How does a binder grip a surface where greasy side chains sit among charges and exposed backbone? This site on prokineticin 2 from Myotis posed that problem: a loop bearing tryptophan and isoleucines offered nonpolar surface, while histidines, a serine and arginines brought polar groups that are costly to bury without partners.

The target sequence was: ACNDDFQCVGNTCCAVSIWIRGLRLCTPMGRAGDSCHPRSRKVPFFGRRMLHTCPCMPGLACSRAAVNRFVCLARK

The binder was a nanobody, which began as: QVQLQESGGGLVQAGGSLRLSCAASGNFFRHYGTGWYRQAPGKEREFVAGIINGGIYYADSVKGRFTISRDNAKNTVYLQMNSLKPEDTAVYYCAAHDLFTDEWYWGQGTQVTVSS

Structure prediction before any mutation:
């Protein structure tokens, strides 16, 4: 379990678990083709992430693939 | 917008194995968090196993005994249950979570009964 991103190592962030209410888990950053949320940017030190997914890996952007569907894709 | 249908439940003796399947209909199934919950009589529904963006998660009570997998080509999620115990007896529900809308979709459930 975690409370903020500083407790997570590597290419992970502290995201809200969809599985267990009240739990936050160190979760992998989005890889190419992974689902993402367009407002998933890393939260400043004073805020806590309220989303279930992490931002995309460096070099990827969270791009719209369809209505209400966003995926991590290479920039440009 | 997704419909889920479980199969593979039944009666099995303790120590045995069972494989549950969950077939999904609807577009974009691969973009949902998908998994399994279970509910025993008189108890609250509890998380069993789930997959989201290739991440796999298990409840402590099943870790090492159950394996979740997903076949995106078949729009199907599986739960392989090994070393079954009487306390695994429950109705098992397939679940899908739309990561953008935060909506949940549930199957009707399949009964798993483990006898001693």
């Amino acid at each position: 379990a975690c409370n903020d991103d500083f407790q997570c190592v590597g290419n992970t962030c502290c995201a809200v678990s969809i599985w267990i209410r009240g739990l936050r888990l160190c979760t992998p950053m989005g890889r190419a083709g992974d689902s993402c949320h367009p407002r998933s940017r890393k939260v400043p030190f004073f805020g806590r992430r309220m989303l279930h997914t992490c931002p995309c890996m460096p070099g990827l952007a969270c791009s719209r693939a369809a209505v209400n569907r966003f995926v991590c894709l290479a920039r440009k | 917008q997704v419909q889920l249908q479980e199969s593979g439940g039944g009666l099995v003796q303790a120590g045995g194995s069972l494989r549950l399947s969950c077939a999904a209909s609807g577009n974009f199934f691969r973009h949902y968090g998908t998994g399994w919950y279970r509910q025993a009589p008189g108890k609250e529904r509890e998380f069993v196993a789930g997959i989201i963006n290739g991440g796999i998660y298990y409840a402590d009570s099943v870790k090492g005994r159950f394996t979740i997998s997903r076949d995106n080509a078949k729009n199907t999620v599986y739960l392989q249950m090994n070393s079954l115990k009487p306390e695994d007896t429950a109705v098992y529900y397939c679940a899908a979570h739309d990561l953008f809308t935060d909506e949940w979709y549930w199957g009707q459930g399949t009964q798993v009964t483990v006898s001693s």

Every structure and every effect on binding described here was inferred by computation, and none was observed in an experiment. Residues are numbered sequentially along each chain, not by an antibody scheme. In each round, a script made substitutions in the best design so far, the reference.

Round 1 made G35M in CDR1, where the binder's glycine only grazed target Trp19. The modelled interface deteriorated sharply, and the nanobody could no longer be placed with confidence. Probably there was too little room beside the tryptophan for a long methionine.

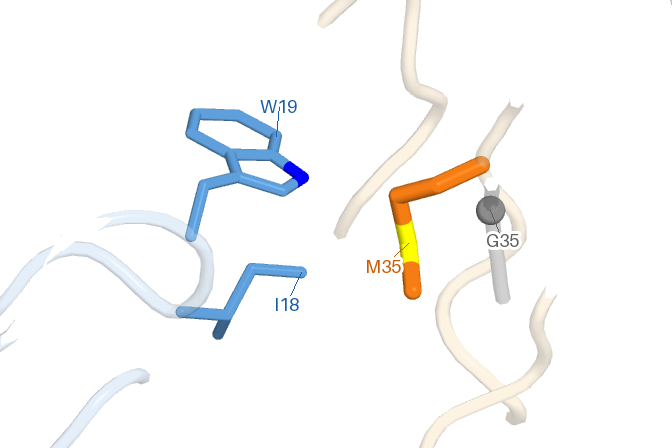
G35M beside target Ile18 and Trp19, with the old side chain in gray, the new in orange and target residues in blue. Dashes in these pictures mark polar contacts in a single prediction; the text follows the consensus of the predictions, so the two can differ.

Round 2 tried F28P/L99I. Binder Phe28, in CDR1, had rested against target Arg69, and Leu99, in CDR3, against target Thr53. The pair scored level with the reference and was not kept. Proline found no lasting partner, isoleucine leaned on target Ser35, and binder His31 lost its hydrogen bond to that serine. The lost contacts apparently mattered little, or were offset.

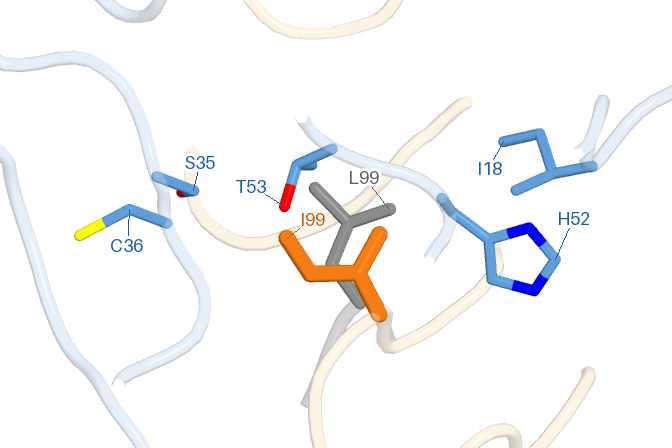
L99I among target Ile18, Ser35, Cys36, His52 and Thr53.

In round 3, I51Y/L99T replaced a CDR2 isoleucine that brushed target Trp19 and the leucine lying on target Thr53. The design scored below the reference. No reliable pose emerged, so contacts could not show whether the bulkier tyrosine or the smaller, more polar threonine was responsible.

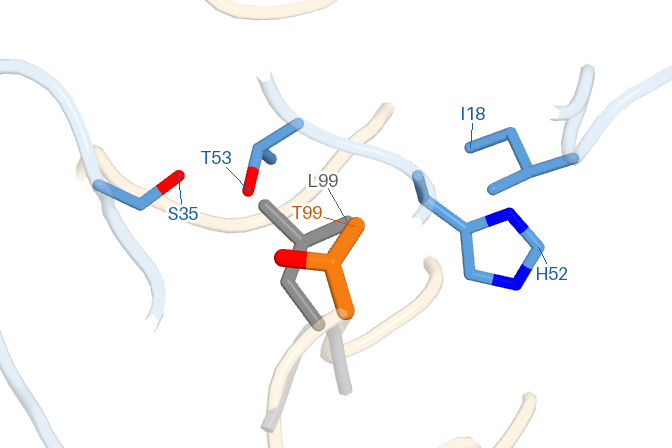
L99T with target Ile18, Ser35, His52 and Thr53.

Round 4 combined F28P/G33A, removing the ring that lay on target Arg69 and adding a methyl to a CDR1 glycine that skimmed target Ile18 and Trp19. The modelled interface held steady, and the reference stayed. Alanine settled against Trp19, while proline again made no stable contact and binder His31 again let go of target Ser35. A methyl seemed to fit at position 33.

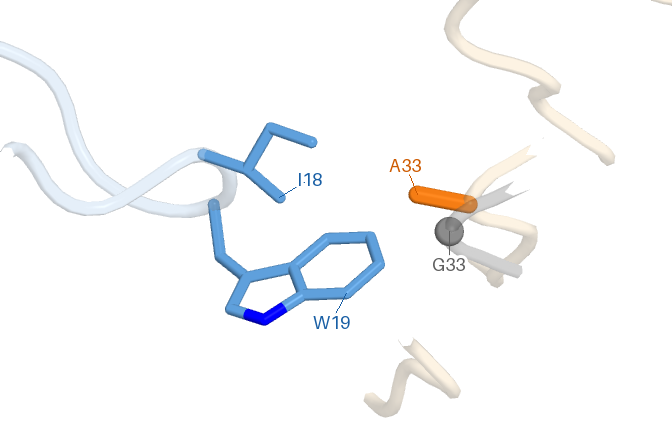
G33A next to target Ile18 and Trp19.

Round 5 exchanged two binder histidines, H31W/H97F. His31, in CDR1, had hydrogen-bonded to target Ser35 and touched Arg69; His97, in CDR3, had lain against target Ile18. The modelled interface improved, and this design became the reference. Trp31 gave up the hydrogen bond but spread over target Ala65, Arg69, Phe70 and Val71, while Phe97 kept Ile18 and added target His52. Larger, less polar rings plausibly covered these patches better, though neither substitution could be credited alone.

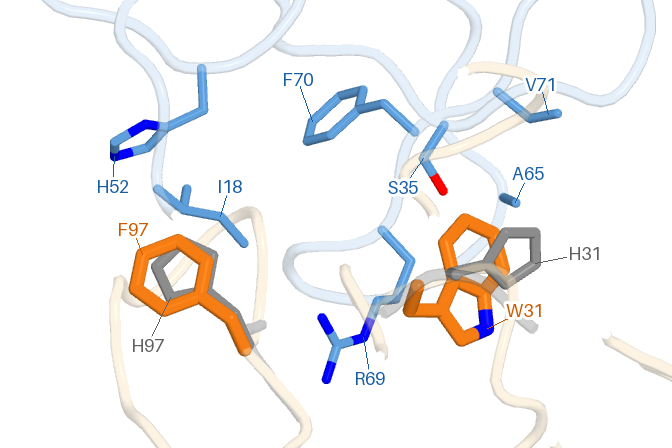
H31W/H97F with target Ile18, Ser35, His52, Ala65, Arg69, Phe70 and Val71.

Round 6 tested L99I by itself, altering the leucine on target Thr53. The result was a tie, so leucine remained. Isoleucine shifted to target Ser35, and binder Trp31 slipped off target Ala65 and Phe70. Moving the branch point seemed only to trade one contact for another.

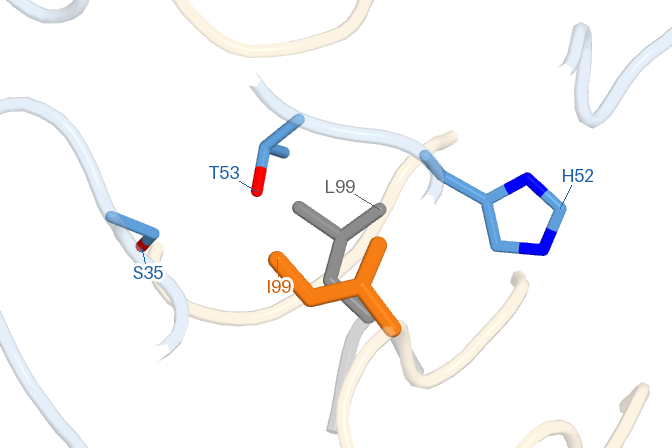
L99I near target Ser35, His52 and Thr53.

Round 7 brought G50A/F100Y. Binder Gly50, in CDR2, had scarcely reached target Trp19, whereas Phe100, in CDR3, had nestled among target His37, Pro38, Asn68 and Phe70. The design scored far below the reference, with no trustworthy pose to inspect. Either the added methyl crowded Trp19 or the added hydroxyl fitted poorly, perhaps both, but these remained guesses.

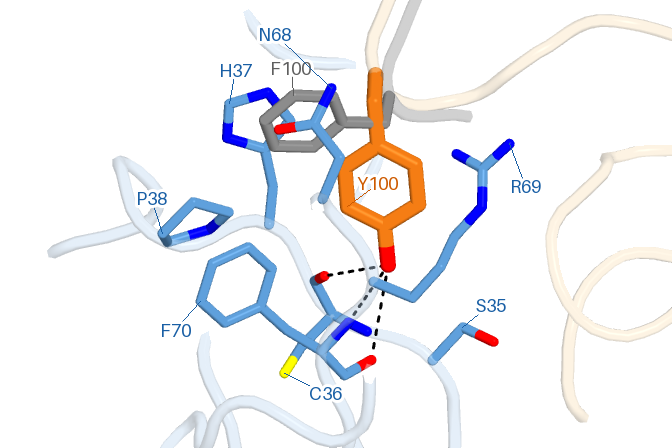
F100Y amid target residues including His37, Pro38, Asn68 and Phe70.

Round 8 made F97M/L99F in CDR3, where Phe97 had touched target Ile18 and His52, and Leu99 target Thr53. The modelled interface deteriorated. Methionine kept the same partners, and the new phenylalanine reached target Ser35, His52 and Thr53. Elsewhere, however, binder Trp31 lost target Phe70 and binder Trp104 lost target Trp19. Relocating the ring may have disturbed the wider fit.

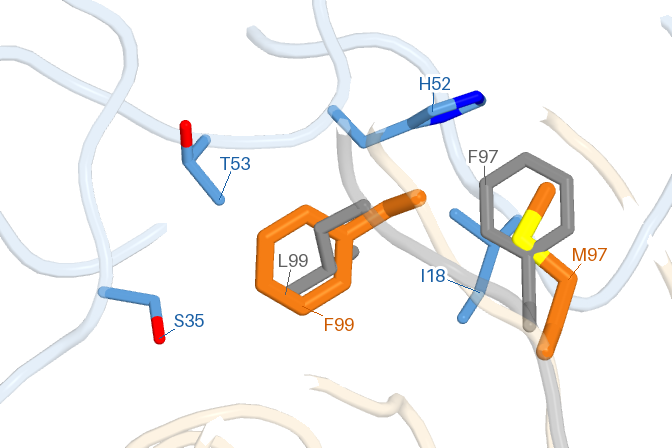
F97M/L99F with target Ile18, Ser35, His52 and Thr53.

In round 9, W31D/F100L replaced two binder aromatics: one spanning target Ala65, Arg69, Phe70 and Val71, the other meeting target His37, Pro38, Asn68 and Phe70. This scored below the reference. Leucine retained all but Pro38. Asp31 contacted only Arg69, forming a salt bridge, while binder Asp98 lost its own bridge to that arginine and binder Arg30 brought a like charge close. The new ion pair thus seemed merely to displace an old one, at the cost of nonpolar coverage.

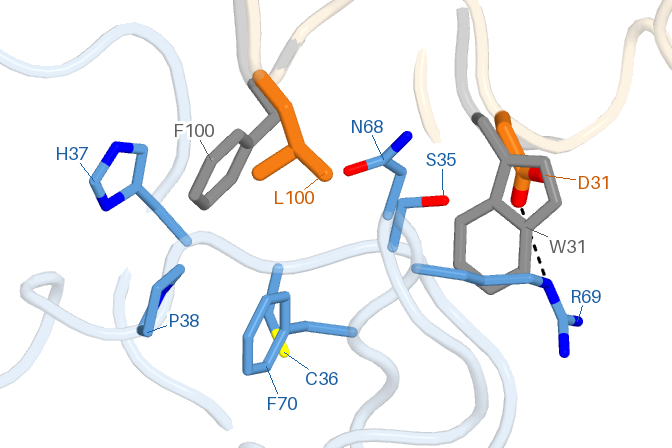
W31D/F100L with target residues including His37, Pro38, Asn68, Arg69 and Phe70.

Round 10 changed only the CDR3 aspartate bridged to target Arg69, through D98Y. The modelled interface deteriorated. Tyrosine hydrogen-bonded to the arginine, binder Phe100 gained Arg69 but lost target His37, and binder Trp31 lost target Ala65 and Phe70. A bulky neutral partner was apparently a poor stand-in for a compact negative charge.

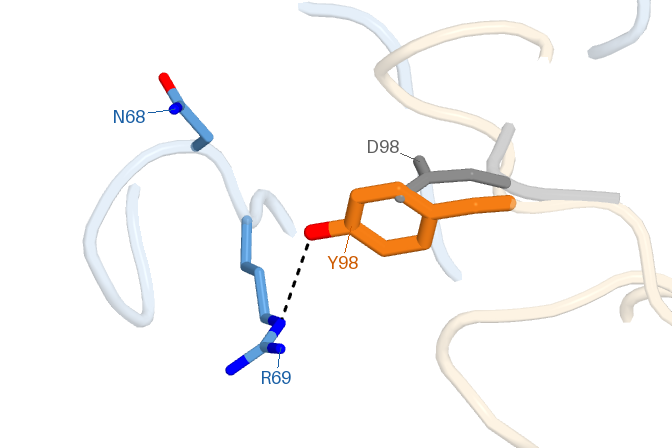
D98Y beside target Asn68 and Arg69.

Round 11 paired W31Y/G33I in CDR1. The tryptophan had covered target Ala65, Arg69, Phe70 and Val71, and the glycine had hardly met target Ile18 and Trp19. The pair scored below the reference. Tyrosine missed Phe70, while isoleucine pressed on both Ile18 and Trp19. Binder Ile52 moved from Trp19 to target Thr53, binder Tyr57 bonded to the backbone of target Cys36's earlier counterpart Cys26, and binder Leu99 reached target His52. The branched side chain may have displaced its neighbours, although the smaller ring could also have contributed.

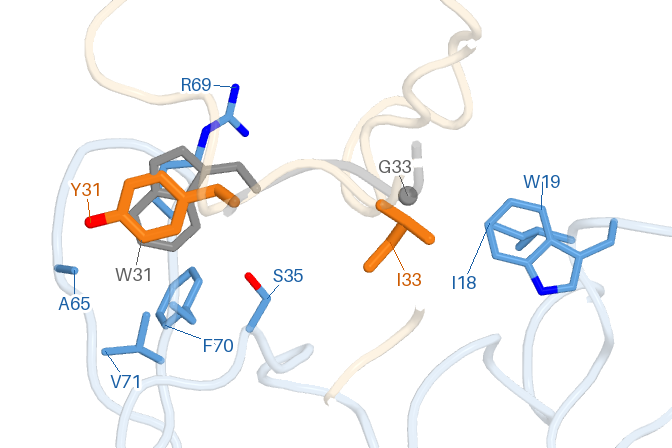
W31Y/G33I with target residues including Ile18, Trp19, Ala65, Arg69, Phe70 and Val71.

Round 12 put lysine at that same glycine on the edge of target Ile18 and Trp19: G33K. The modelled interface deteriorated severely, leaving no dependable pose. A long, charged side chain was probably ill suited to a tight, nonpolar spot.

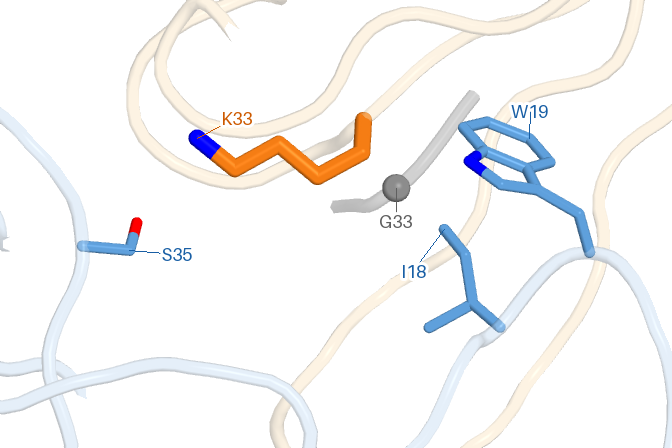
G33K near target Ile18, Trp19 and Ser35.

Round 13 tried G35S, at the CDR1 glycine that grazed target Trp19. It scored on a par with the reference and was not carried forward. The serine touched Trp19 and hydrogen-bonded to it, binder Tyr57 gained hydrogen bonds to target Cys26 and Thr27, and binder Phe100 exchanged target Pro38 for target Ser35. Meanwhile binder Trp31 and Phe47 lost target Phe70 and Ile20, respectively. Unlike methionine, serine appeared small enough to fit, with gains and losses cancelling.

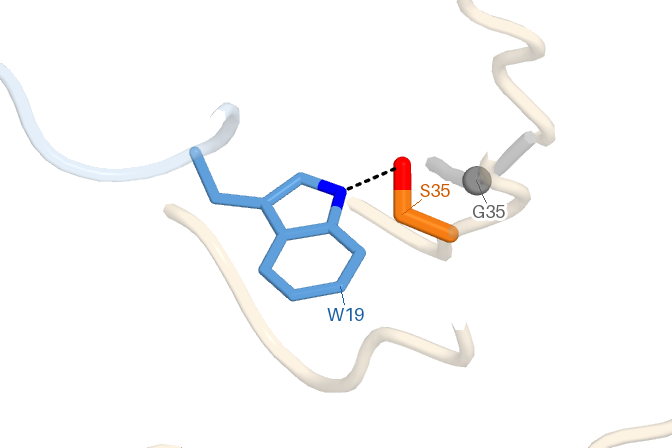
G35S beside target Trp19.

Round 14 introduced G54S/F100I. Binder Gly54, in CDR2, had just brushed target Arg31, and Phe100 had sat against target His37, Pro38, Asn68 and Phe70. The design scored above the reference and replaced it. Ser54 hydrogen-bonded to Arg31, and Ile100 held all the ring's partners except Pro38, though binder Trp31 lost target Ala65 and Phe70. The new polar link may have helped while isoleucine preserved enough packing, but the two effects were not separated.

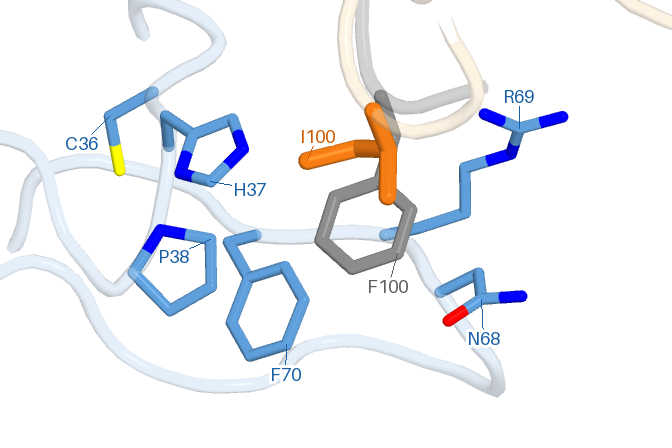
F100I among target Cys36, His37, Pro38, Asn68, Arg69 and Phe70.

Round 15 revisited both positions with S54L/I100Q, changing the serine bonded to target Arg31 and the isoleucine on target His37, Asn68 and Phe70. The modelled interface deteriorated. Leucine could only lean on Arg31; glutamine kept Asn68 and bonded to the backbone of target Cys36, but left His37 and Phe70. Each position had likely received the less suitable polarity.

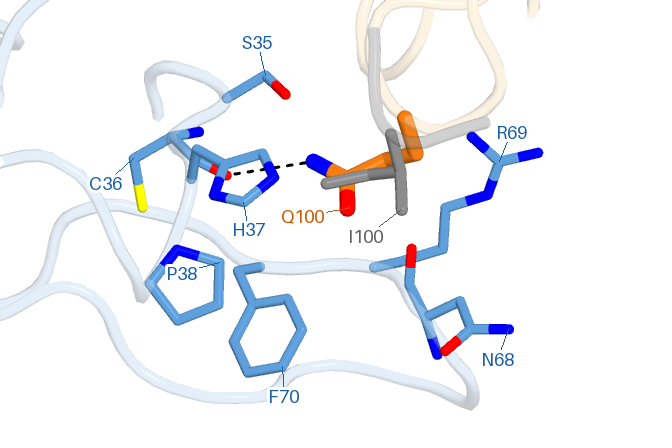
I100Q with target residues including Cys36, His37, Asn68 and Phe70.

Round 16 applied L99I to the current reference, whose leucine still rested on target Thr53. The modelled interface improved, and the substitution was kept. Isoleucine now retained Thr53 while adding target Ser35 and Cys36. Since it had made no difference in round 6, the intervening substitutions, perhaps the smaller neighbour at position 100, seemed to have let it seat more fully.

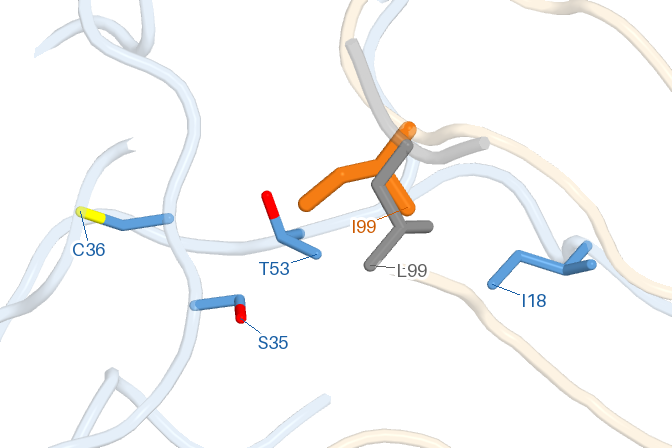
L99I alongside target Ile18, Ser35, Cys36 and Thr53.

Round 17 made W31D/G50S. By then binder Trp31 lay on target Arg69 and Val71, and Gly50 only skirted target Trp19. The design scored far below the reference. Yet Asp31 formed a salt bridge with Arg69 and a hydrogen bond to target Ser35, Ser50 touched and hydrogen-bonded to Trp19, and binder Trp104 reached Trp19 too. Against that, binder Ile52 lost target Ile18 and Trp19, and binder Arg30 lost its bond to the backbone of target Gly33. The polar gains apparently could not repay the disrupted packing.

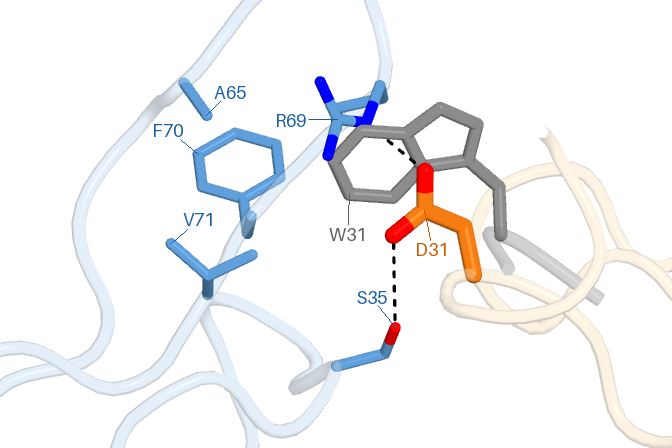
W31D with target Ser35, Ala65, Arg69, Phe70 and Val71.

Round 18 tested G33A alone, at the binder glycine bordering target Ile18 and Trp19. The modelled interface was essentially unchanged, and glycine stayed. Alanine touched both residues, and binder Arg30 gained a hydrogen bond to target Ser35. As in round 4, the methyl seemed tolerated without being useful.

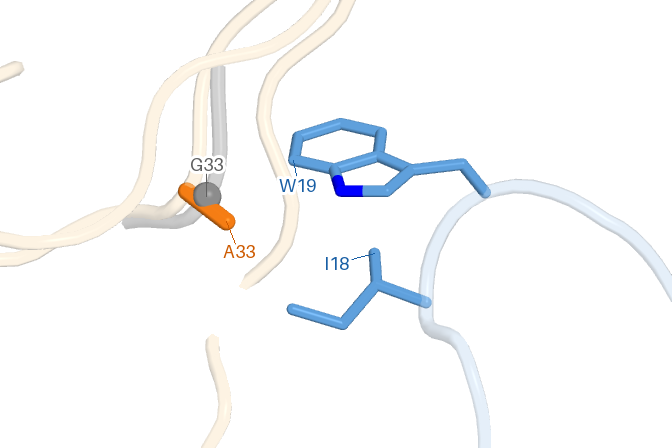
G33A against target Ile18 and Trp19.

The best design was therefore that of round 16, carrying H31W/G54S/H97F/L99I/F100I. It scored far above the starting nanobody, and its interface was predicted with moderate confidence.

Its sequence was: QVQLQESGGGLVQAGGSLRLSCAASGNFFRWYGTGWYRQAPGKEREFVAGIINSGIYYADSVKGRFTISRDNAKNTVYLQMNSLKPEDTAVYYCAAFDIITDEWYWGQGTQVTVSS

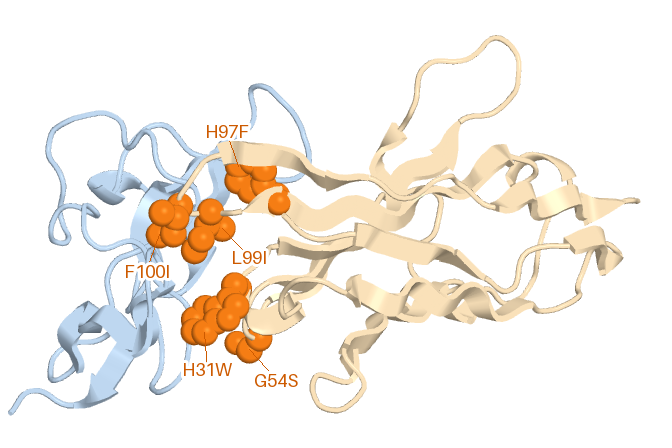
The whole final complex, with the target in pale blue, the binder in pale orange and side chains differing from the start as orange spheres.

What, then, did this target want? The predictions favored nonpolar cover for the target's Ile18, Trp19 and Ile20, supplied by binder Phe47, Ile52, Tyr57, Phe97 and Trp104. They favored a broad aromatic at binder position 31, over target Arg69 and Val71, and branched aliphatic side chains together at 99 and 100, against target Ser35 to His37, Thr53, Asn68 and Phe70. The preferred polar partners were specific: binder Asp98 for target Arg69 and, less certainly, Ser54 for target Arg31, with binder Arg30, Tyr37 and Asn53 bonding to target backbone.

The predictions disfavored large side chains at binder positions 33 and 35, where alanine and serine, respectively, were merely tolerated. Glycine looked safest at 50, although it was only ever changed alongside another residue. Above all, they argued against buying new hydrogen bonds or salt bridges at the expense of existing nonpolar packing.